A proline set in a strand, with leucines, a valine and loops rich in polar residues for company, marks the binding site considered here on the ribosome maturation factor RimM from Eubacteriales. The binder is a helical miniprotein of 75 residues.

Target sequence: MVEYLTVGKVANTHGVHGELKVIPTTSDISRFDYLKIVWVEKNGKLTEYFVDSVRYHKNFVLIRLHGIDTMDKAAELKNCELKVNRKNARPLDENEFFIADLLECEVYEGDEYLGKITDVLQTGSNDVYVVNGGKYGEILIPALLNVVLKVDIENKRVQVVLPEGLIER

Starting binder: MSEEELAERFRRVFDFRRFLEEQPDLSREDIERQERLYEKYKKEPGFLPKIFGLLMAIIGEEKARQIIAEVLRAE

Backbone model:
Amino acid sequence: MVEYLTVGKVANTHGVHGELKVIPTTSDISRFDYLKIVWVEKNGKLTEYFVDSVRYHKNFVLIRLHGIDTMDKAAELKNCELKVNRKNARPLDENEFFIADLLECEVYEGDEYLGKITDVLQTGSNDVYVVNGGKYGEILIPALLNVVLKVDIENKRVQVVLPEGLIER
Amino acid sequence: MSEEELAERFRRVFDFRRFLEEQPDLSREDIERQERLYEKYKKEPGFLPKIFGLLMAIIGEEKARQIIAEVLRAE
């Protein structure tokens, strides 16, 4: 499954050579420096574009997309959202993990074994770790910073503190 | 009141589809997928803890507890 992240919205054209004035929807606008490919959603359809250049002006990002080299072509993309494929965006942050690395990790609360991660549900917000194989059966653990305390991919171990109500003790 | 009785009250009162539609940034596909998961868990033992976990992931622990408390108190 391909996940797309909105990183900005085309507010207007810029100049006569096809640059797009983009309002970023991410707090880290330096992410645009690393973009090689973006997707533009227009009329419910995603179209892939290579990024020719990125530059910054005040609170805007000025982007040149390959093949969008005139003001008229750029104007057709006005009000469209720019999206990126999560896998091609940038290196993972400290608390980000690939789903494949999480699968089969053993989950503990303190010294108590709760089971293994058998699935990761993506909710559009925080992920849910589906844990099976322990004495409480299937547990849906929200991957919140105050719940998932430590993830050790190398040793396949995840340490949690479960909010009251997630299991029936 | 038993855990099963609380779960049945929650099933009857809570409109999960409406809740999902009120969340910003959820696509139509996300809503449909999560609604299917909700309908699956409604039929399983341990429904309420599982839905609680799902709600916490979507809106955070504090708001999830408020929703559960309000739904269970409504009757």

However plausible they look, the structures and binding effects described here are computed predictions, not measurements. Each mutant is made from and compared with the current lead, which at first is the starting binder.

Problem: What does Y41V/R65H, in the binder's third and fifth helices, do?

Solution: It is predicted to impair binding severely and is discarded. Binder Tyr41 rests against target Leu140, which the shorter valine hardly reaches. Binder Arg65 hydrogen-bonds to the backbone of target Glu164, while histidine only brushes that residue. A hydrogen bond from the backbone of binder Ile58 to target Ser125 also disappears. Lost reach is a likely cause, but neither substitution can be blamed individually.

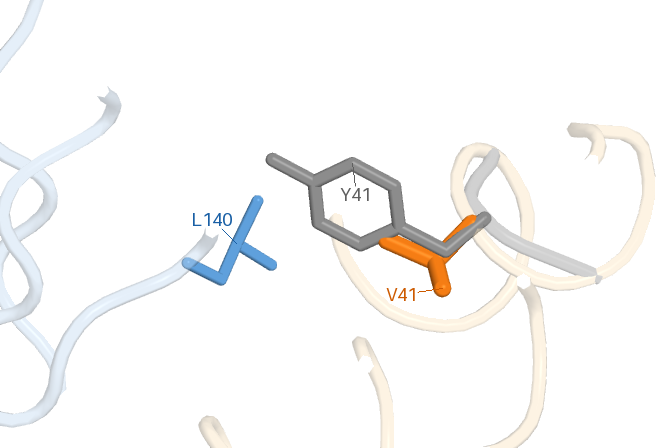
Y41V beside target Leu140, with the old binder laid onto the new pose, the old side chain gray, the new one orange and the target residue blue. The close-ups each come from a single predicted structure, whose polar contacts are dashed; the text follows the consensus of the predictions, so the two can differ.

Problem: Does K63R, in the fifth helix, make a difference?

Solution: Predicted binding is about the same, so the current lead stays. Neither side chain holds a contact with the target. This mutant also loses the bond from binder Ile58 to target Ser125, suggesting that this loss alone does not explain the previous result.

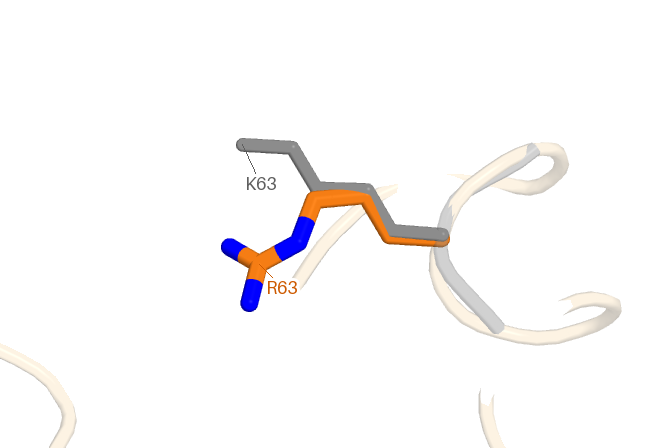
K63R, with the old binder laid onto the new pose and no target residue close enough to draw.

Problem: What follows from G53D, in the fourth helix?

Solution: Binding is predicted to be greatly impaired, and glycine is retained. Binder Gly53 lightly touches target Val128, Leu140, Pro142 and Leu166. With aspartate, the binder cannot be placed reliably. Probably there is little room for a side chain here, and this hydrophobic patch offers nothing to compensate for burying a charge.

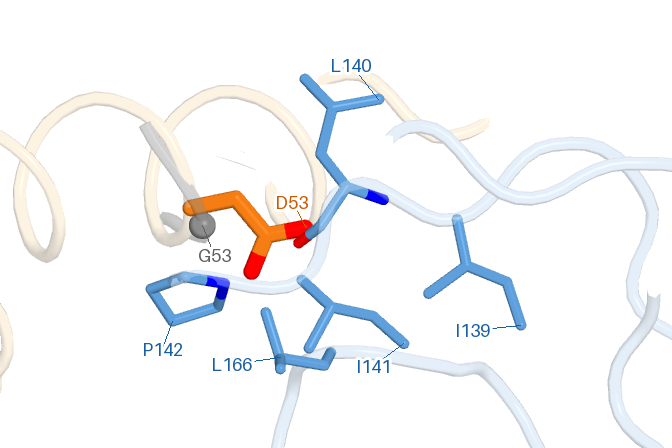
G53D laid onto the earlier pose, near target Leu140, Pro142 and Leu166.

Problem: How does E3I, in the first helix, fare?

Solution: It leaves predicted binding essentially unchanged and is not kept. Binder Glu3 lies near the similarly charged target Glu168, which isoleucine just grazes. Any repulsion between the glutamates seems to cost little.

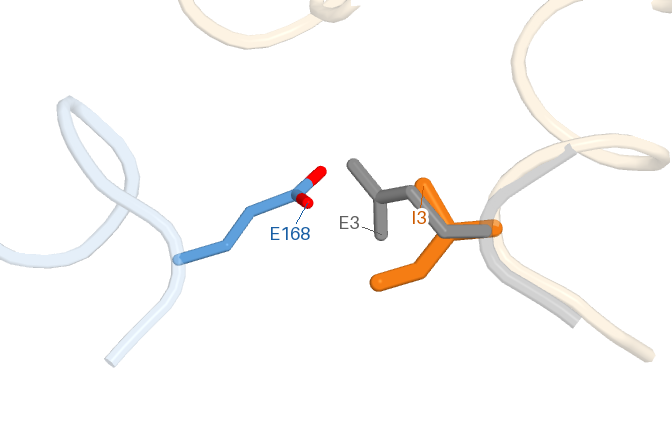
E3I beside target Glu168.

Problem: What happens with D25Q/P49N, which alters a loop and the fourth helix?

Solution: This mutant is predicted to improve binding and becomes the current lead. Binder Asp25 has no lasting contact, while Gln25 skims target Gly124 and Ser125. Binder Pro49 lies against target Leu166 and Glu168. Asn49 keeps the Leu166 contact and forms hydrogen bonds to target Glu168 and the backbone of Gly165. An amide suits such polar partners, but the substitutions arrive together, so the credit cannot be assigned.

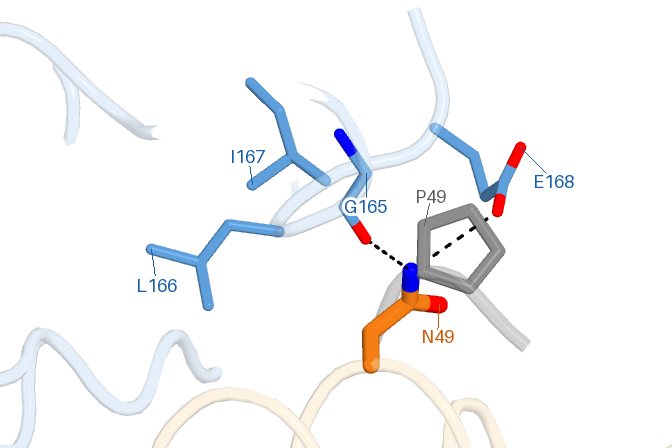
P49N with target Gly165, Leu166, Ile167 and Glu168.

Problem: What is the effect of I67V, in the fifth helix?

Solution: No appreciable change in binding is predicted, and Ile67 stays. Neither residue engages the target steadily, which may be why a methyl group matters so little.

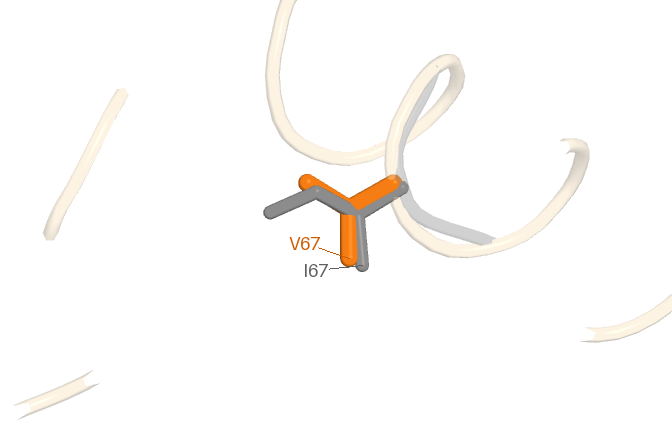
I67V, with the old binder laid onto the new pose and no target residue within drawing range.

Problem: How does the design respond to F52W/A57L, both in the fourth helix?

Solution: The pair is predicted to impair binding sharply and is dropped. In the current lead, binder Phe52 lies against target Gly165. Binder Ala57 nestles against target Asn126 and Pro142, its backbone hydrogen-bonded to Ser125 and Asn126. The mutant has no dependable bound arrangement. Extra bulk plausibly prevents this close approach, though either substitution could be responsible.

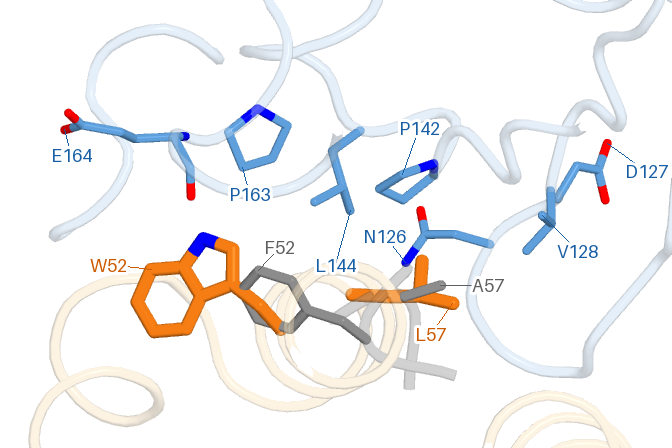
F52W/A57L among target residues including Asn126, Val128, Pro142 and Pro163.

Problem: What does N49S, in the same helix, do?

Solution: Predicted binding holds level, and Asn49 is carried forward. Serine still rests on target Leu166 but lacks asparagine's hydrogen bonds to Gly165 and Glu168. Those bonds therefore seem dispensable. The earlier gain may instead come from removing the binder's proline or from replacing its Asp25.

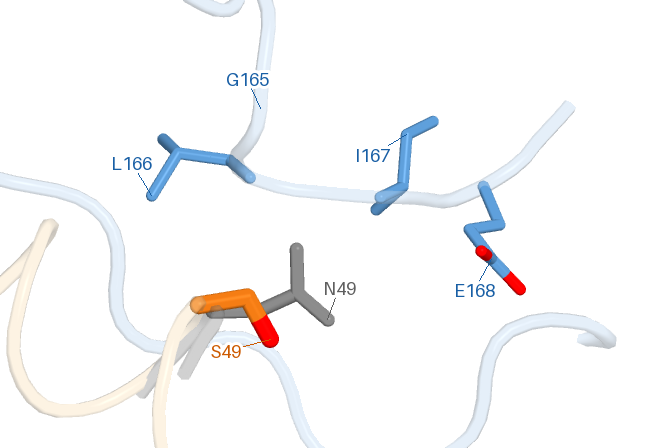
N49S with target Gly165, Leu166, Ile167 and Glu168.

Problem: Does E75Q, at the binder's C-terminus, change anything?

Solution: The substitution is predicted to be neutral for binding and is set aside. It removes a charge, but neither glutamate nor glutamine has a stable partner on the target.

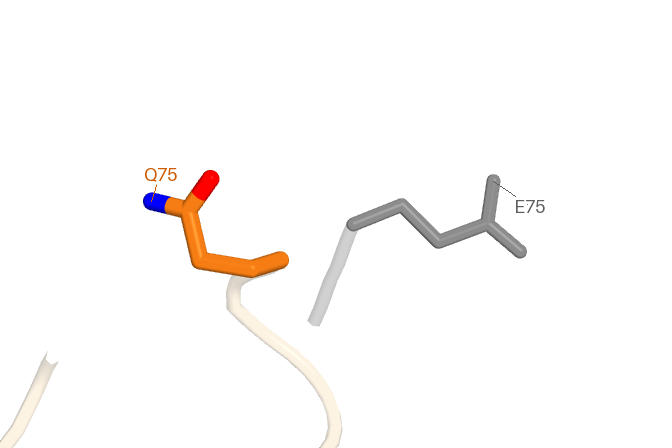
E75Q, with no target residue near enough to show.

Problem: What comes of L37F, in the third helix?

Solution: It is predicted to improve binding, and this mutant takes over as the current lead. Both side chains press against target Leu121, and the broader aromatic ring may cover it better. Neighbours adjust too. Binder Tyr41 now also meets Leu121, and the hydrogen bond from binder Gln34 moves from the backbone of target Gln122 to that of Thr123. These shifts may contribute.

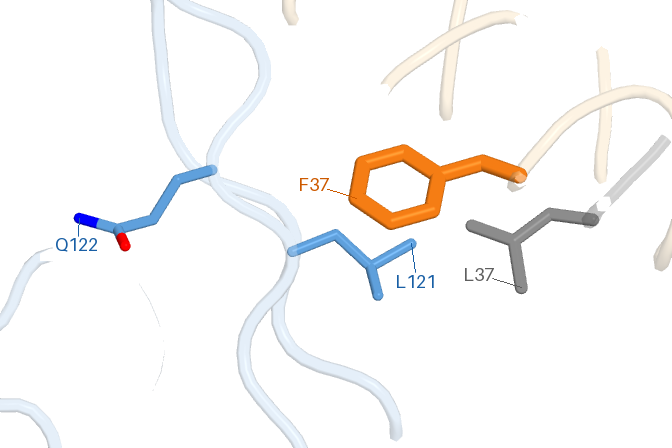
L37F beside target Leu121 and Gln122.

Problem: How does G46R, in the loop before the fourth helix, fare?

Solution: Modelled binding stays much as it was, so Gly46 remains. Glycine has no persistent contact, and arginine only grazes target Tyr136, Gly137 and Glu138, without forming a salt bridge. Meanwhile binder Met56 gains contact with target Leu166 as binder Phe52 loses it, perhaps an even trade.

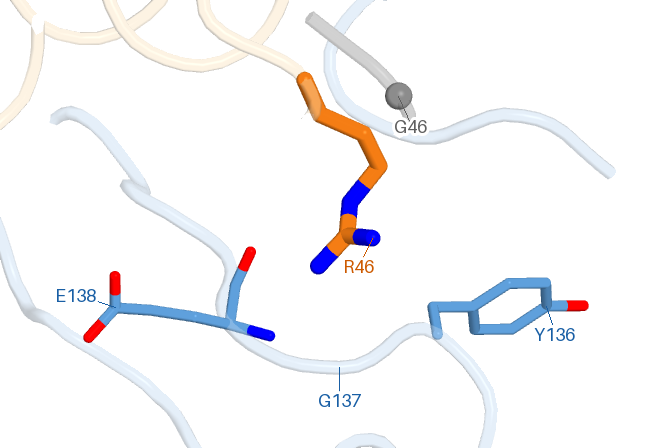
G46R near target Tyr136, Gly137 and Glu138.

Problem: What is the result of Q34N, in the third helix?

Solution: Binding is predicted to improve, and the substitution joins the current lead. Binder Gln34 and Asn34 both sit against target Thr123 and hydrogen-bond to its backbone, so the contacts do not explain the gain. Possibly the shorter amide gives up less flexibility to make the same bond.

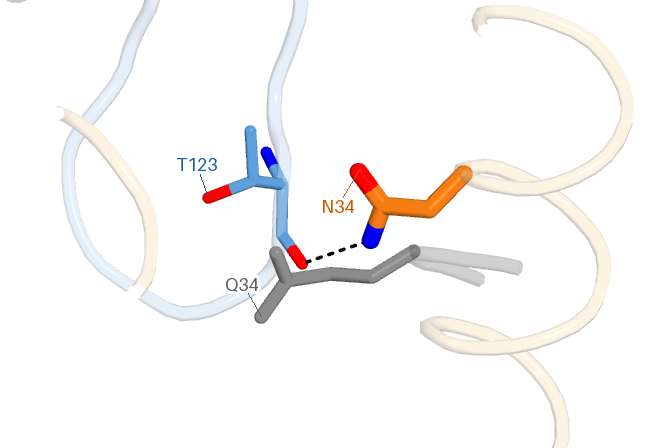
Q34N beside target Thr123.

Problem: What does the charge reversal E22R, in the second helix, do?

Solution: It is predicted neither to improve nor to impair binding noticeably, and is left out. Whichever charge it carries, this binder position makes no sustained contact with the target.

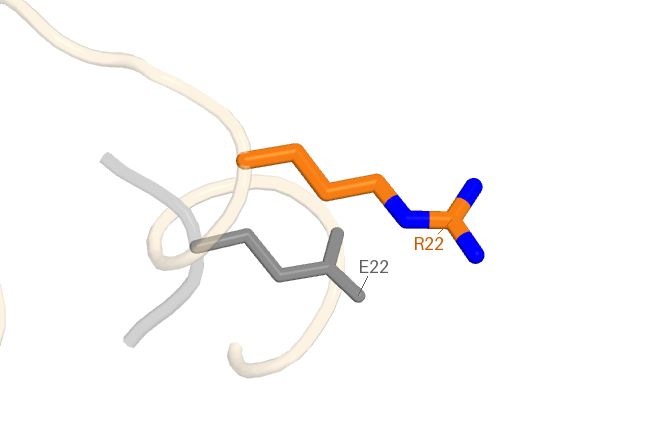
E22R, with no target residue close enough to draw.

Problem: How does Q25H, in the loop after the second helix, compare?

Solution: Expected binding is about equal, and Gln25 stays. Glutamine skims target Gly124 and Ser125, whereas histidine settles against Ser125. The closer contact brings no evident benefit.

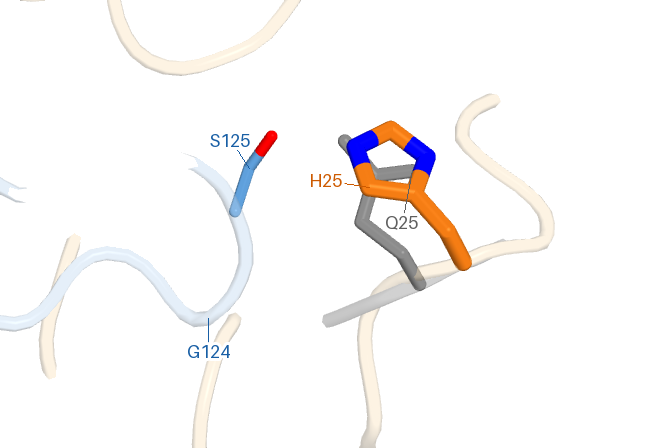
Q25H with target Gly124 and Ser125.

Problem: What happens with L54D, in the fourth helix?

Solution: This substitution is predicted to impair binding heavily and is rejected. Binder Leu54 only lightly touches target Thr123 and Val128, yet the mutant yields no trustworthy model of the complex. Aspartate may bring a charge into nonpolar surroundings or disturb the binder's own packing. A light contact does not mean that a position is free to change.

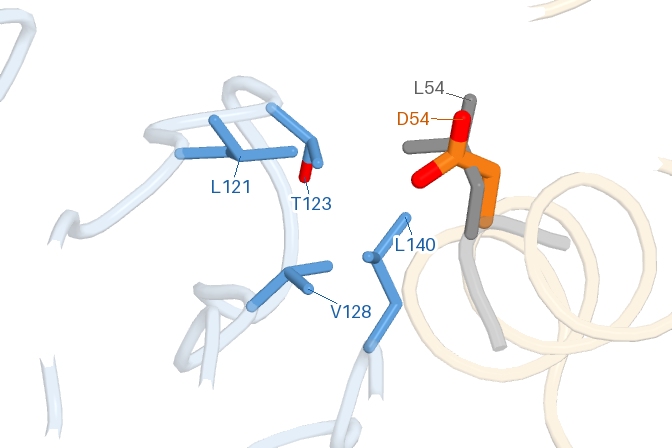
L54D laid onto the earlier pose, near target Leu121, Thr123, Val128 and Leu140.

The best design overall carries D25Q/Q34N/L37F/P49N. It is predicted to bind far better than the starting binder, and its interface is modelled with confidence.

Final binder: MSEEELAERFRRVFDFRRFLEEQPQLSREDIERNERFYEKYKKEPGFLNKIFGLLMAIIGEEKARQIIAEVLRAE

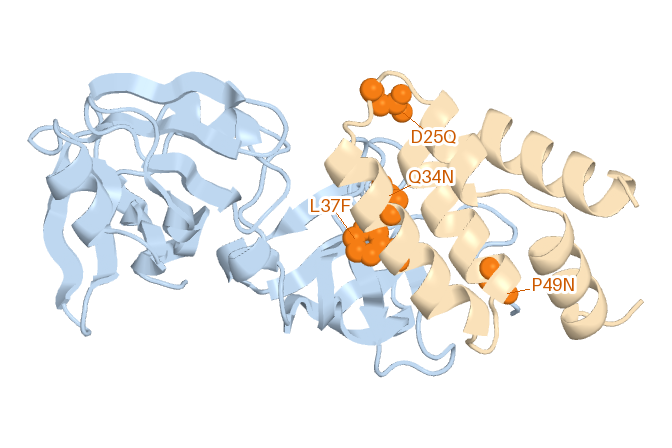
The whole final complex, with the target pale blue, the binder pale orange and the side chains that differ from the start as orange spheres.

For this target, the predictions favor an interface carried mainly by the binder's third and fourth helices. On the third, they favor aromatic residues at 37 and 41 to cover target Leu121 and Leu140, and a short amide at 34 to meet the backbone of target Thr123. On the fourth, they favor keeping glycine at 53, a hydrophobic residue at 54 and probably a small one at 57, whose backbone bonds to target Ser125 and Asn126. Asparagine and serine serve about equally at binder position 49, as do glutamine and histidine at 25.

The best design also keeps a salt bridge from binder Lys50 to target Glu138, binder Met56 against target Pro142, and hydrogen bonds from binder Arg33 and Arg65 to the target's backbone, although no mutant tests these individually. The predictions argue against aspartate at binder positions 53 or 54, against enlarging 52 and 57 together, and against shortening 41 and 65 together.